# Substitutions in a minibinder against a deazaflavin-dependent oxidoreductase

The starting design is a 63-residue, three-helix minibinder against a nitroreductase family deazaflavin-dependent oxidoreductase from Actinomycetota. Every structure and every effect on binding described here is computed rather than measured.

Target: MPVKLSRRVARFNRVVNNPIQRQYAWLLPPWIVVCHRGRKSGRLYRTPVNAYKRGGTLAIVILYGEESQWVRNVLAGGGQVVRAGRTYDLIEPRVLDPRTTAPISPVARFVGRLSQKLLVAELGGPLPGFGRGPGAKSA

Starting design: MSKKEKYIDEAFDLAEKNIKKPKKALIYLEIAQALIFIIGDPELEEKYYERKKRLLAKLEALQ

In silico complex, binder last:
């Protein structure tokens, strides 16, 4: 057990909360990058958000209610997420109350109380390869 | 005290109350850290920094 707790402790000591988090959201859970397309433009967008995985289910935190254009884009056209360097398809994305019976992480259930909304999806993949995912600029 | 601070306090209180069950305490500590991080207010990060640090040290000592 010491190895597992030490890894969690190391993650707690790491603070990612500014421009650095945008650069590394694709790599450092609970950050992820949502890749989604604008309905009118068709352009690919990358939006860093917080999400919590439990088994094959992903629960993404929605902040500030309905201000997030990425939510609308994902519900309309689907999307992908980049988590810990791996890209996954979002399967059946839907907005749920954190009291849902869906098998979401207890962390997501608690933090979802901030807005009373989570975007929940099943993960497809991961796709082959390690990296920043679709639409990323070269470093 | 804001509603956001009440949730953070609740998470830390639950972690501390469950200190004898490190896996459970760690989940509540993760929740507290997630709330602080998601809210993104530097004053809240500063307010809770020492409490977080002390609780992490206690959990590490118990493993």
């Amino acid at each position: 057990m010491p190895v597992k707790l030490s890894r969690r402790v190391a993650r707690f000591n790491r603070v990612v909360n500014n421009p650095i988090q945008r650069q590394y959201a694709w790599l450092l859970p609970p950050w992820i990058v949502v890749c989604h397309r604008g309905r009118k433009s068709g352009r690919l967008y990358r939006t860093p958000v917080n999400a919590y995985k439990r088994g094959g289910t992903l629960a993404i935190v929605i902040l500030y209610g309905e201000e997030s254009q990425w939510v609308r884009n994902v519900l309309a056209g689907g999307g992908q997420v980049v988590r810990a360097g791996r890209t996954y398809d979002l399967i059946e994305p839907r907005v749920l109350d954190p009291r849902t019976t869906a098998p979401i992480s207890p962390v997501a259930r608690f933090v979802g109380r901030l807005s009373q909304k989570l975007l929940v999806a099943e993960l497809g993949g991961p796709l082959p390869g390690f990296g920043r995912g679709p639409g990323a600029k070269s470093a | 005290m804001s509603k956001k601070e009440k949730y953070i306090d609740e998470a830390f209180d639950l972690a501390e109350k469950n200190i004898k069950k490190p896996k459970k305490a760690l989940i509540y500590l993760e929740i507290a850290q997630a709330l602080i991080f998601i809210i993104g207010d530097p004053e809240l990060e500063e307010k809770y920094y020492e409490r977080k640090k002390r609780l992490l040290a206690k959990l590490e000592a118990l493993q």

Binder helix 2 supplies most of the interface. Its Ile31, Leu35 and Ile39 cover a hydrophobic helical patch formed by target Val107, Phe110, Val111 and Leu114. Binder Ile38 reaches target Asn50, Val61, Leu63 and Val111, while the neighbouring Phe37 lies against target Val16, Asn17, Trp31 and Asn50. From helix 1, Tyr7 rests on target Arg113, and Glu10 forms a salt bridge with that arginine. Another salt bridge joins binder Glu30 to target Arg8.

Each candidate is built on the parent, the best design so far, and compared with it.

## 1. L26K+Y49K

L26K+Y49K is flagged as raising predicted affinity. Binder Leu26 lies against target Leu5, whereas Lys26 has no lasting partner, and position 49 in helix 3 has none before or after. The pose shifts, and binder Phe37 loses target Val16. Lysine may suit these positions by favoring water, but the contacts do not explain the gain. This candidate becomes the parent.

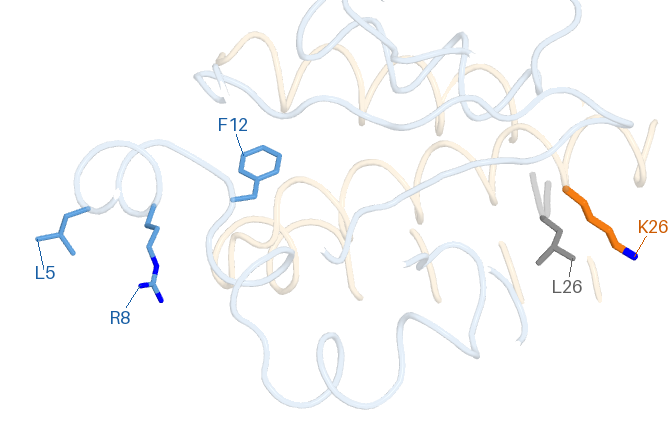
L26K near target Leu5, Arg8 and Phe12, with the old side chain gray, the new one orange and target residues blue. In every panel, a dashed line is a polar contact in that particular model; a bond that most other predictions lack is treated as absent in the text.

## 2. K3W+K4F+I31F

The predicted effect of K3W+K4F+I31F on binding is strongly negative. In the parent, Lys3 and Lys4 only graze target Arg113 and Leu114, while Ile31 fits against target Val107 and Phe110. The candidate cannot be placed reliably. A rigid ring at 31 may crowd the patch, though the aromatics in helix 1 could also contribute.

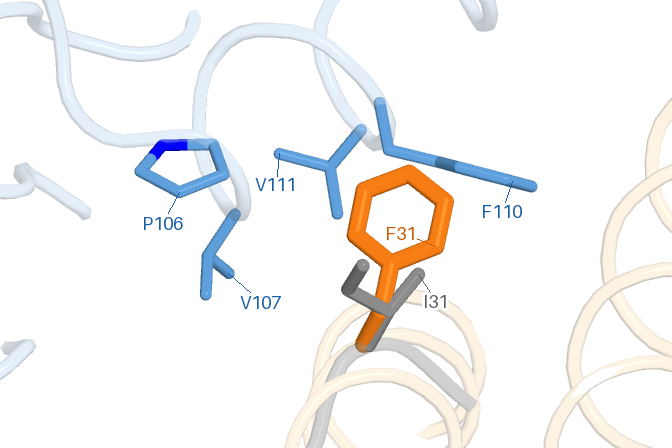
I31F overlaid on the parent's pose, beside target Val107 and Phe110.

## 3. Y7D+L35V

If the binder undergoes Y7D+L35V, the complex is expected to form far less readily. The parent's Tyr7 covers target Arg113 and Leu114, and its Leu35 meets target Phe110, Val111 and Leu114. No convincing arrangement emerges with the shorter side chains. Valine probably reaches less of the patch, while aspartate puts charge beside a nonpolar surface.

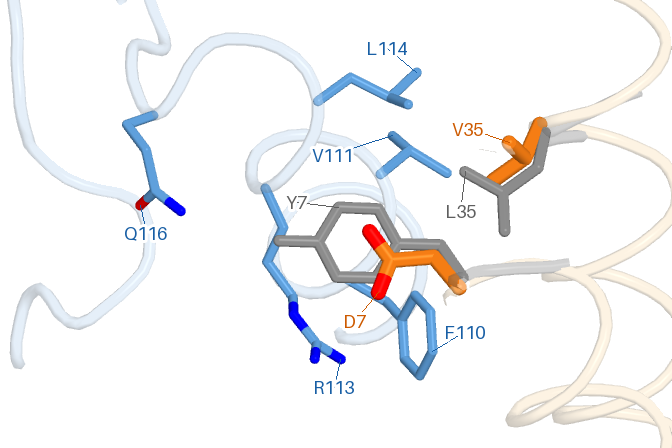
Y7D+L35V on the parent's pose, with target Phe110, Val111, Arg113 and Leu114.

## 4. I38A+I39E

The binder bearing I38A+I39E is predicted to stick far worse than the parent, and its position is uncertain. Alanine removes most of the side chain that reaches target Val61, Leu63 and Val111, and glutamate replaces a hydrophobic partner of target Leu114. An empty space beside a partly buried charge is a plausible cause.

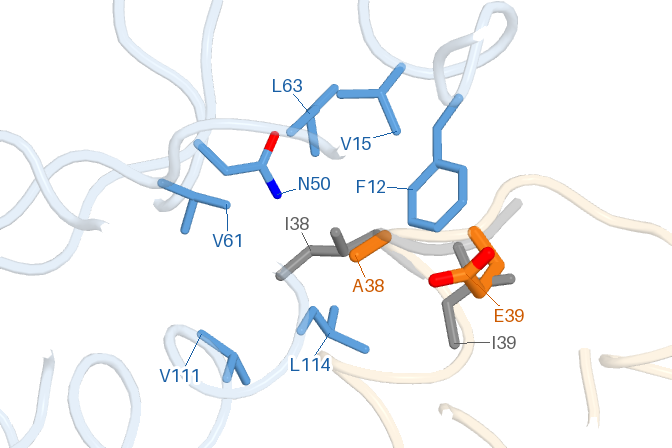
I38A+I39E on the parent's pose, among target Val61, Leu63, Val111 and Leu114.

## 5. F37H+I38A+P42E

With F37H+I38A+P42E in place, modelled binding is much looser, without a dependable pose. The parent's Phe37 rests on target Trp31, and its Pro42 brushes target Arg14. The recurrence of I38A suggests lost hydrophobic packing, but the more polar histidine and the new glutamate cannot be ruled out.

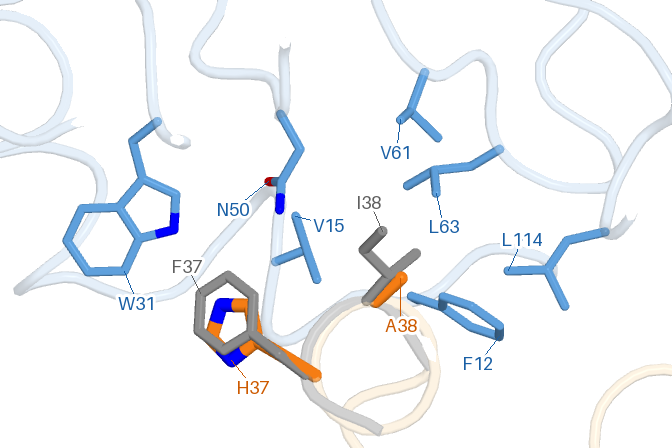
I38A and F37H on the parent's pose, near target Trp31, Asn50, Val61 and Leu63.

## 6. Y7Q+A11Y+I31F

The binder bearing Y7Q+A11Y+I31F is predicted to engage the target far less tightly than the parent does. Binder Ala11 and Ile31 both lie against target Phe110, so two new rings may compete for limited room. Glutamine also gives up the broad face that Tyr7 offers target Arg113 and Leu114. The new contacts remain unresolved.

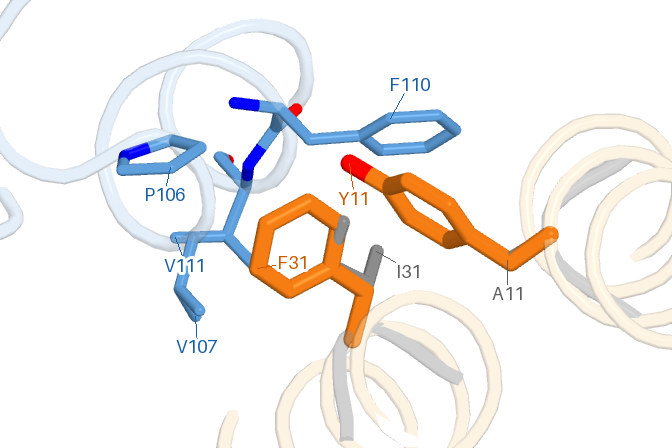
I31F and A11Y superimposed on the parent's pose, around target Val107 and Phe110.

## 7. E10W+P42E

E10W+P42E is flagged for a large drop in predicted affinity, and yields no trustworthy placement. Binder Glu10 leans on target Phe110 and pairs with target Arg113. Tryptophan cannot supply that charge, which seems a likelier cause than altering the glancing contact of binder Pro42.

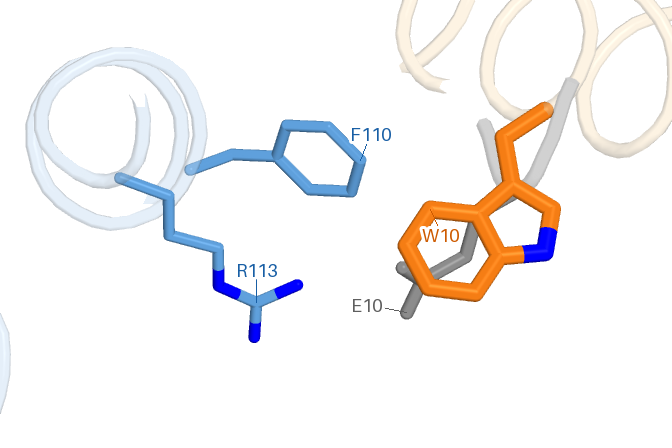
E10W beside target Phe110 and Arg113.

## 8. K26Q+I31L+K49R

The computed effect of K26Q+I31L+K49R on binding is sharply negative, leaving the pose undetermined. Of the three binder residues, only Ile31 holds steady contacts, with target Val107 and Phe110. Leucine has the same size but branches differently, so shape may matter here as well as hydrophobicity.

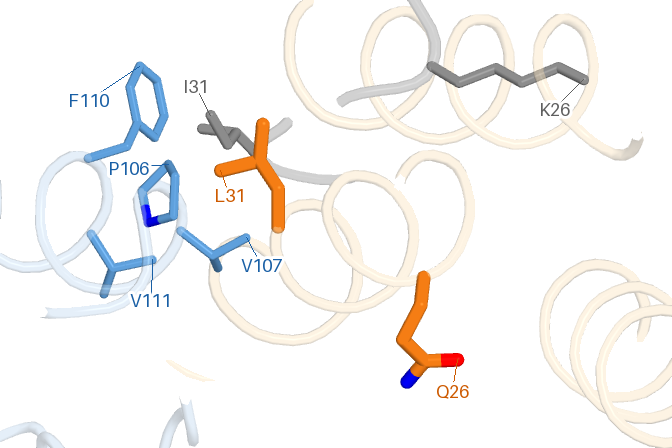
I31L and K26Q, with target Pro106, Val107, Phe110 and Val111.

## 9. K3E+E10N

After K3E+E10N, the complex is expected to form much less readily, and its geometry is unclear. Neutral, shorter asparagine cannot keep the salt bridge to target Arg113. A new acid at binder position 3, where lysine only skims that arginine, apparently does not compensate.

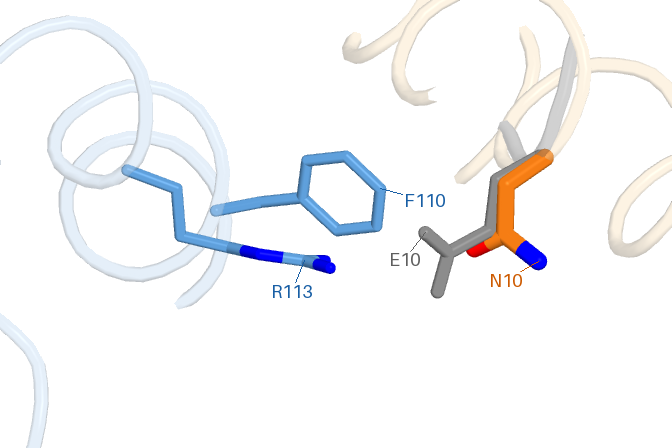
E10N on the parent's pose, next to target Phe110 and Arg113.

## 10. Y7I+F37L

The binder bearing Y7I+F37L is predicted to stick better than the parent, which is still candidate 1. Binder Ile7 keeps tyrosine's contacts with target Arg113 and Leu114, while Leu37 touches target Trp31 more lightly than phenylalanine does. The pose shifts, and binder Glu30 leaves target Val107. Smaller hydrophobic residues may ease the fit, but no added contact accounts for the gain. Both substitutions carry forward.

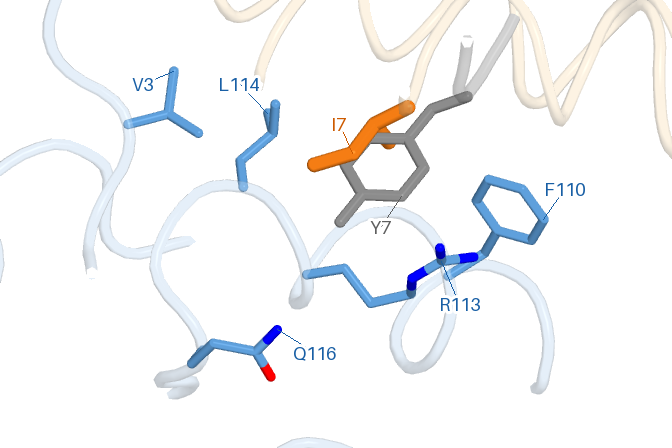
Y7I with target Phe110, Arg113 and Leu114.

## 11. E10R+I31K

Once E10R+I31K is introduced, the binder is predicted to bind far more loosely, with no settled pose. Arginine at 10 would face the like charge of target Arg113, and lysine at 31 would bring charge onto target Val107 and Phe110. Either could explain the loss.

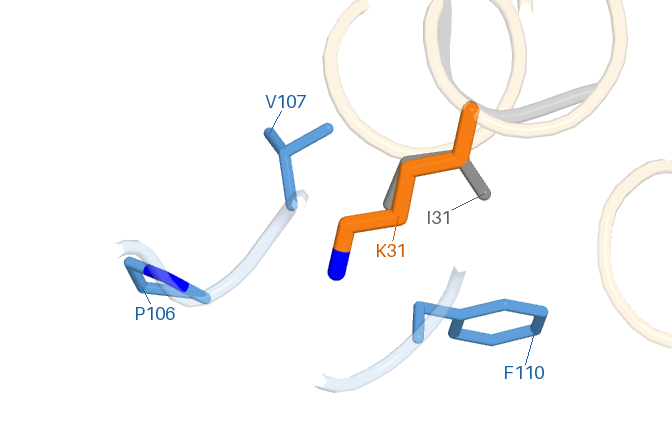
I31K overlaid on the parent's pose, near target Pro106, Val107 and Phe110.

## 12. A11I+I31V

In the model, the binder bearing A11I+I31V engages the target much less tightly than the parent does. Both positions adjoin target Phe110 in the parent, but the new contacts are uncertain. Although the pair stays hydrophobic, adding bulk at 11 and trimming 31 probably spoils the fit around that ring.

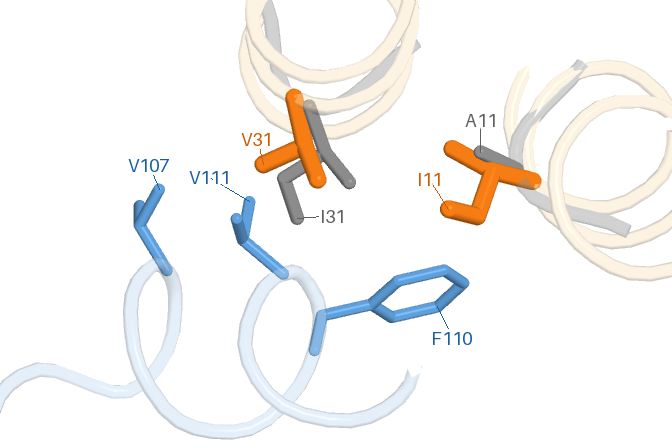
I31V and A11I on the parent's pose, with target Val107, Phe110 and Val111.

## 13. E10Y+Y28L

E10Y+Y28L is flagged as greatly lowering predicted affinity, and the binder finds no reliable seat. Tyrosine at 10 removes the charge that pairs with target Arg113, echoing the other Glu10 replacements. Binder Tyr28 only grazes target Phe110, though losing its ring may also count.

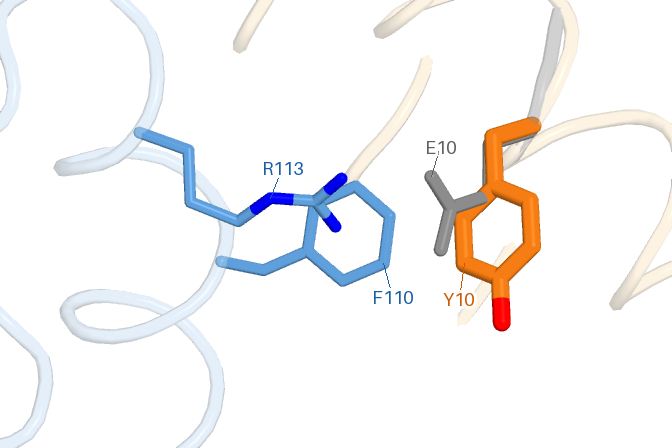
E10Y on the parent's pose, beside target Phe110 and Arg113.

## 14. I7Y+Q33G+D41Y

The predicted effect of I7Y+Q33G+D41Y on binding is positive. The restored Tyr7 keeps target Arg113 and Leu114, position 33 still lacks a steady partner, and Tyr41 in the binder's loop gains a light touch on target Asn18.

As the pose shifts, binder Lys4, Glu30 and Ala34 settle against target Leu114, Val107 and Tyr52, respectively, while binder Ala11 loosens from target Phe110. This reseating may explain the gain, which cannot be assigned to one substitution. The candidate becomes the parent.

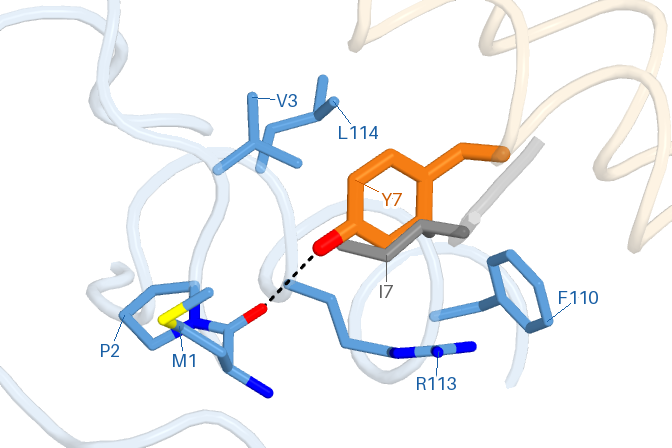
I7Y among target Val3, Phe110, Arg113 and Leu114.

## 15. L37S+I38R

If the binder undergoes L37S+I38R, the complex is expected to form far less readily. The parent's Leu37 rests on target Pro30 and Trp31, whereas serine holds no contact. In a different pose, binder Arg38 leaves the site around target Val61 and Leu63 for target Leu28 and Pro29, hydrogen bonding to the Pro29 backbone. It also approaches target Arg8, so repulsion and lost packing probably outweigh the new bond.

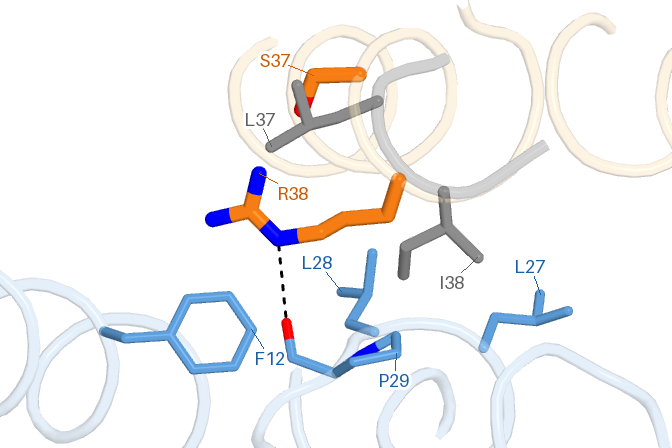
L37S+I38R with the parent laid onto the new pose, near target Phe12, Leu28 and Pro29.

## 16. Y7H+E10K+A11L

The binder bearing Y7H+E10K+A11L is predicted to stick much worse than the parent, and cannot be positioned with confidence. Lysine reverses the charge facing target Arg113. Histidine may also cover target Leu114 less well, and leucine may crowd target Phe110.

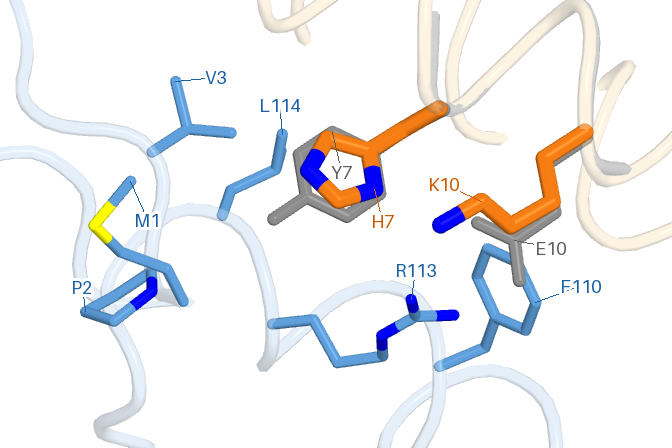
Y7H and E10K on the parent's pose, with target Phe110, Arg113 and Leu114.

## 17. Y7I+A34G

With Y7I+A34G in place, computed binding is far looser and the pose ill-defined. Glycine removes the methyl group that meets target Tyr52 and, following Gly33, may destabilize binder helix 2. Ile7 keeps its contacts with target Arg113 and Leu114 in candidate 10, which points toward A34G, although the parent now sits differently.

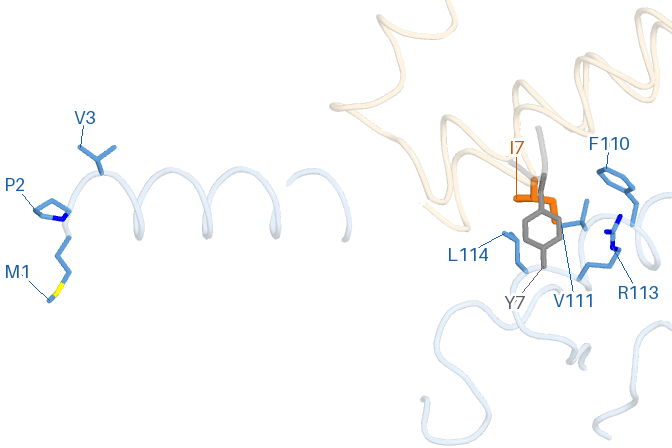
Y7I near target Phe110, Val111, Arg113 and Leu114.

## 18. K4I+I27W

The binder bearing K4I+I27W is expected to engage the target far less tightly than the parent does, and no clear pose results. Branched isoleucine may not reproduce the way flexible Lys4 lies along target Leu114. Binder Ile27 has no lasting partner, so the contacts leave tryptophan's role unexplained.

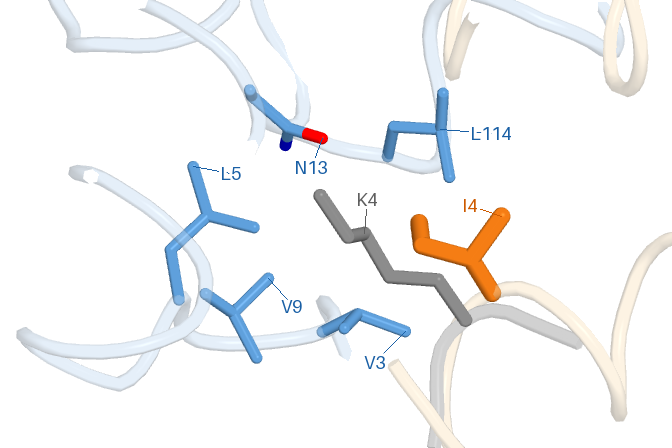
K4I on the parent's pose, with target Val3, Leu5 and Leu114.

## The best design and what the target favors

Candidate 14 is the best overall, with predicted binding far better than the start, from which it differs by L26K+Q33G+F37L+D41Y+Y49K. Its interface is modelled with confidence.

Final design: MSKKEKYIDEAFDLAEKNIKKPKKAKIYLEIAGALILIIGYPELEEKYKERKKRLLAKLEALQ

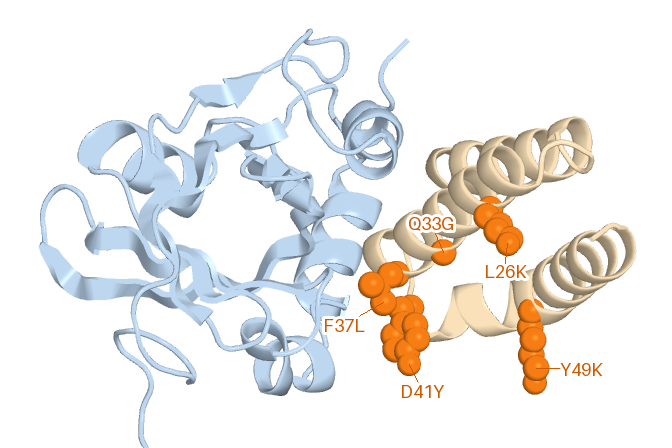
The final complex, with the target pale blue, the binder pale orange and side chains that differ from the start as orange spheres.

The predictions favor a closely fitted hydrophobic face on binder helix 2. Ile31, Leu35 and Ile39 cover the target patch from Val107 to Leu114, and Ile38 reaches target Val61 and Leu63. Alongside them, a small Ala34 meets target Tyr52, and a nonpolar Leu37 meets target Pro30 and Trp31. On helix 1, they favor glutamate at 10 opposite target Arg113, tyrosine at 7 (or isoleucine, depending on context), and Lys4 against target Leu114.

They disfavor charging or shrinking the hydrophobic anchors, reshaping Ile31, enlarging Ala11 and replacing Glu10. Because every candidate combines substitutions, each of these preferences remains an inference.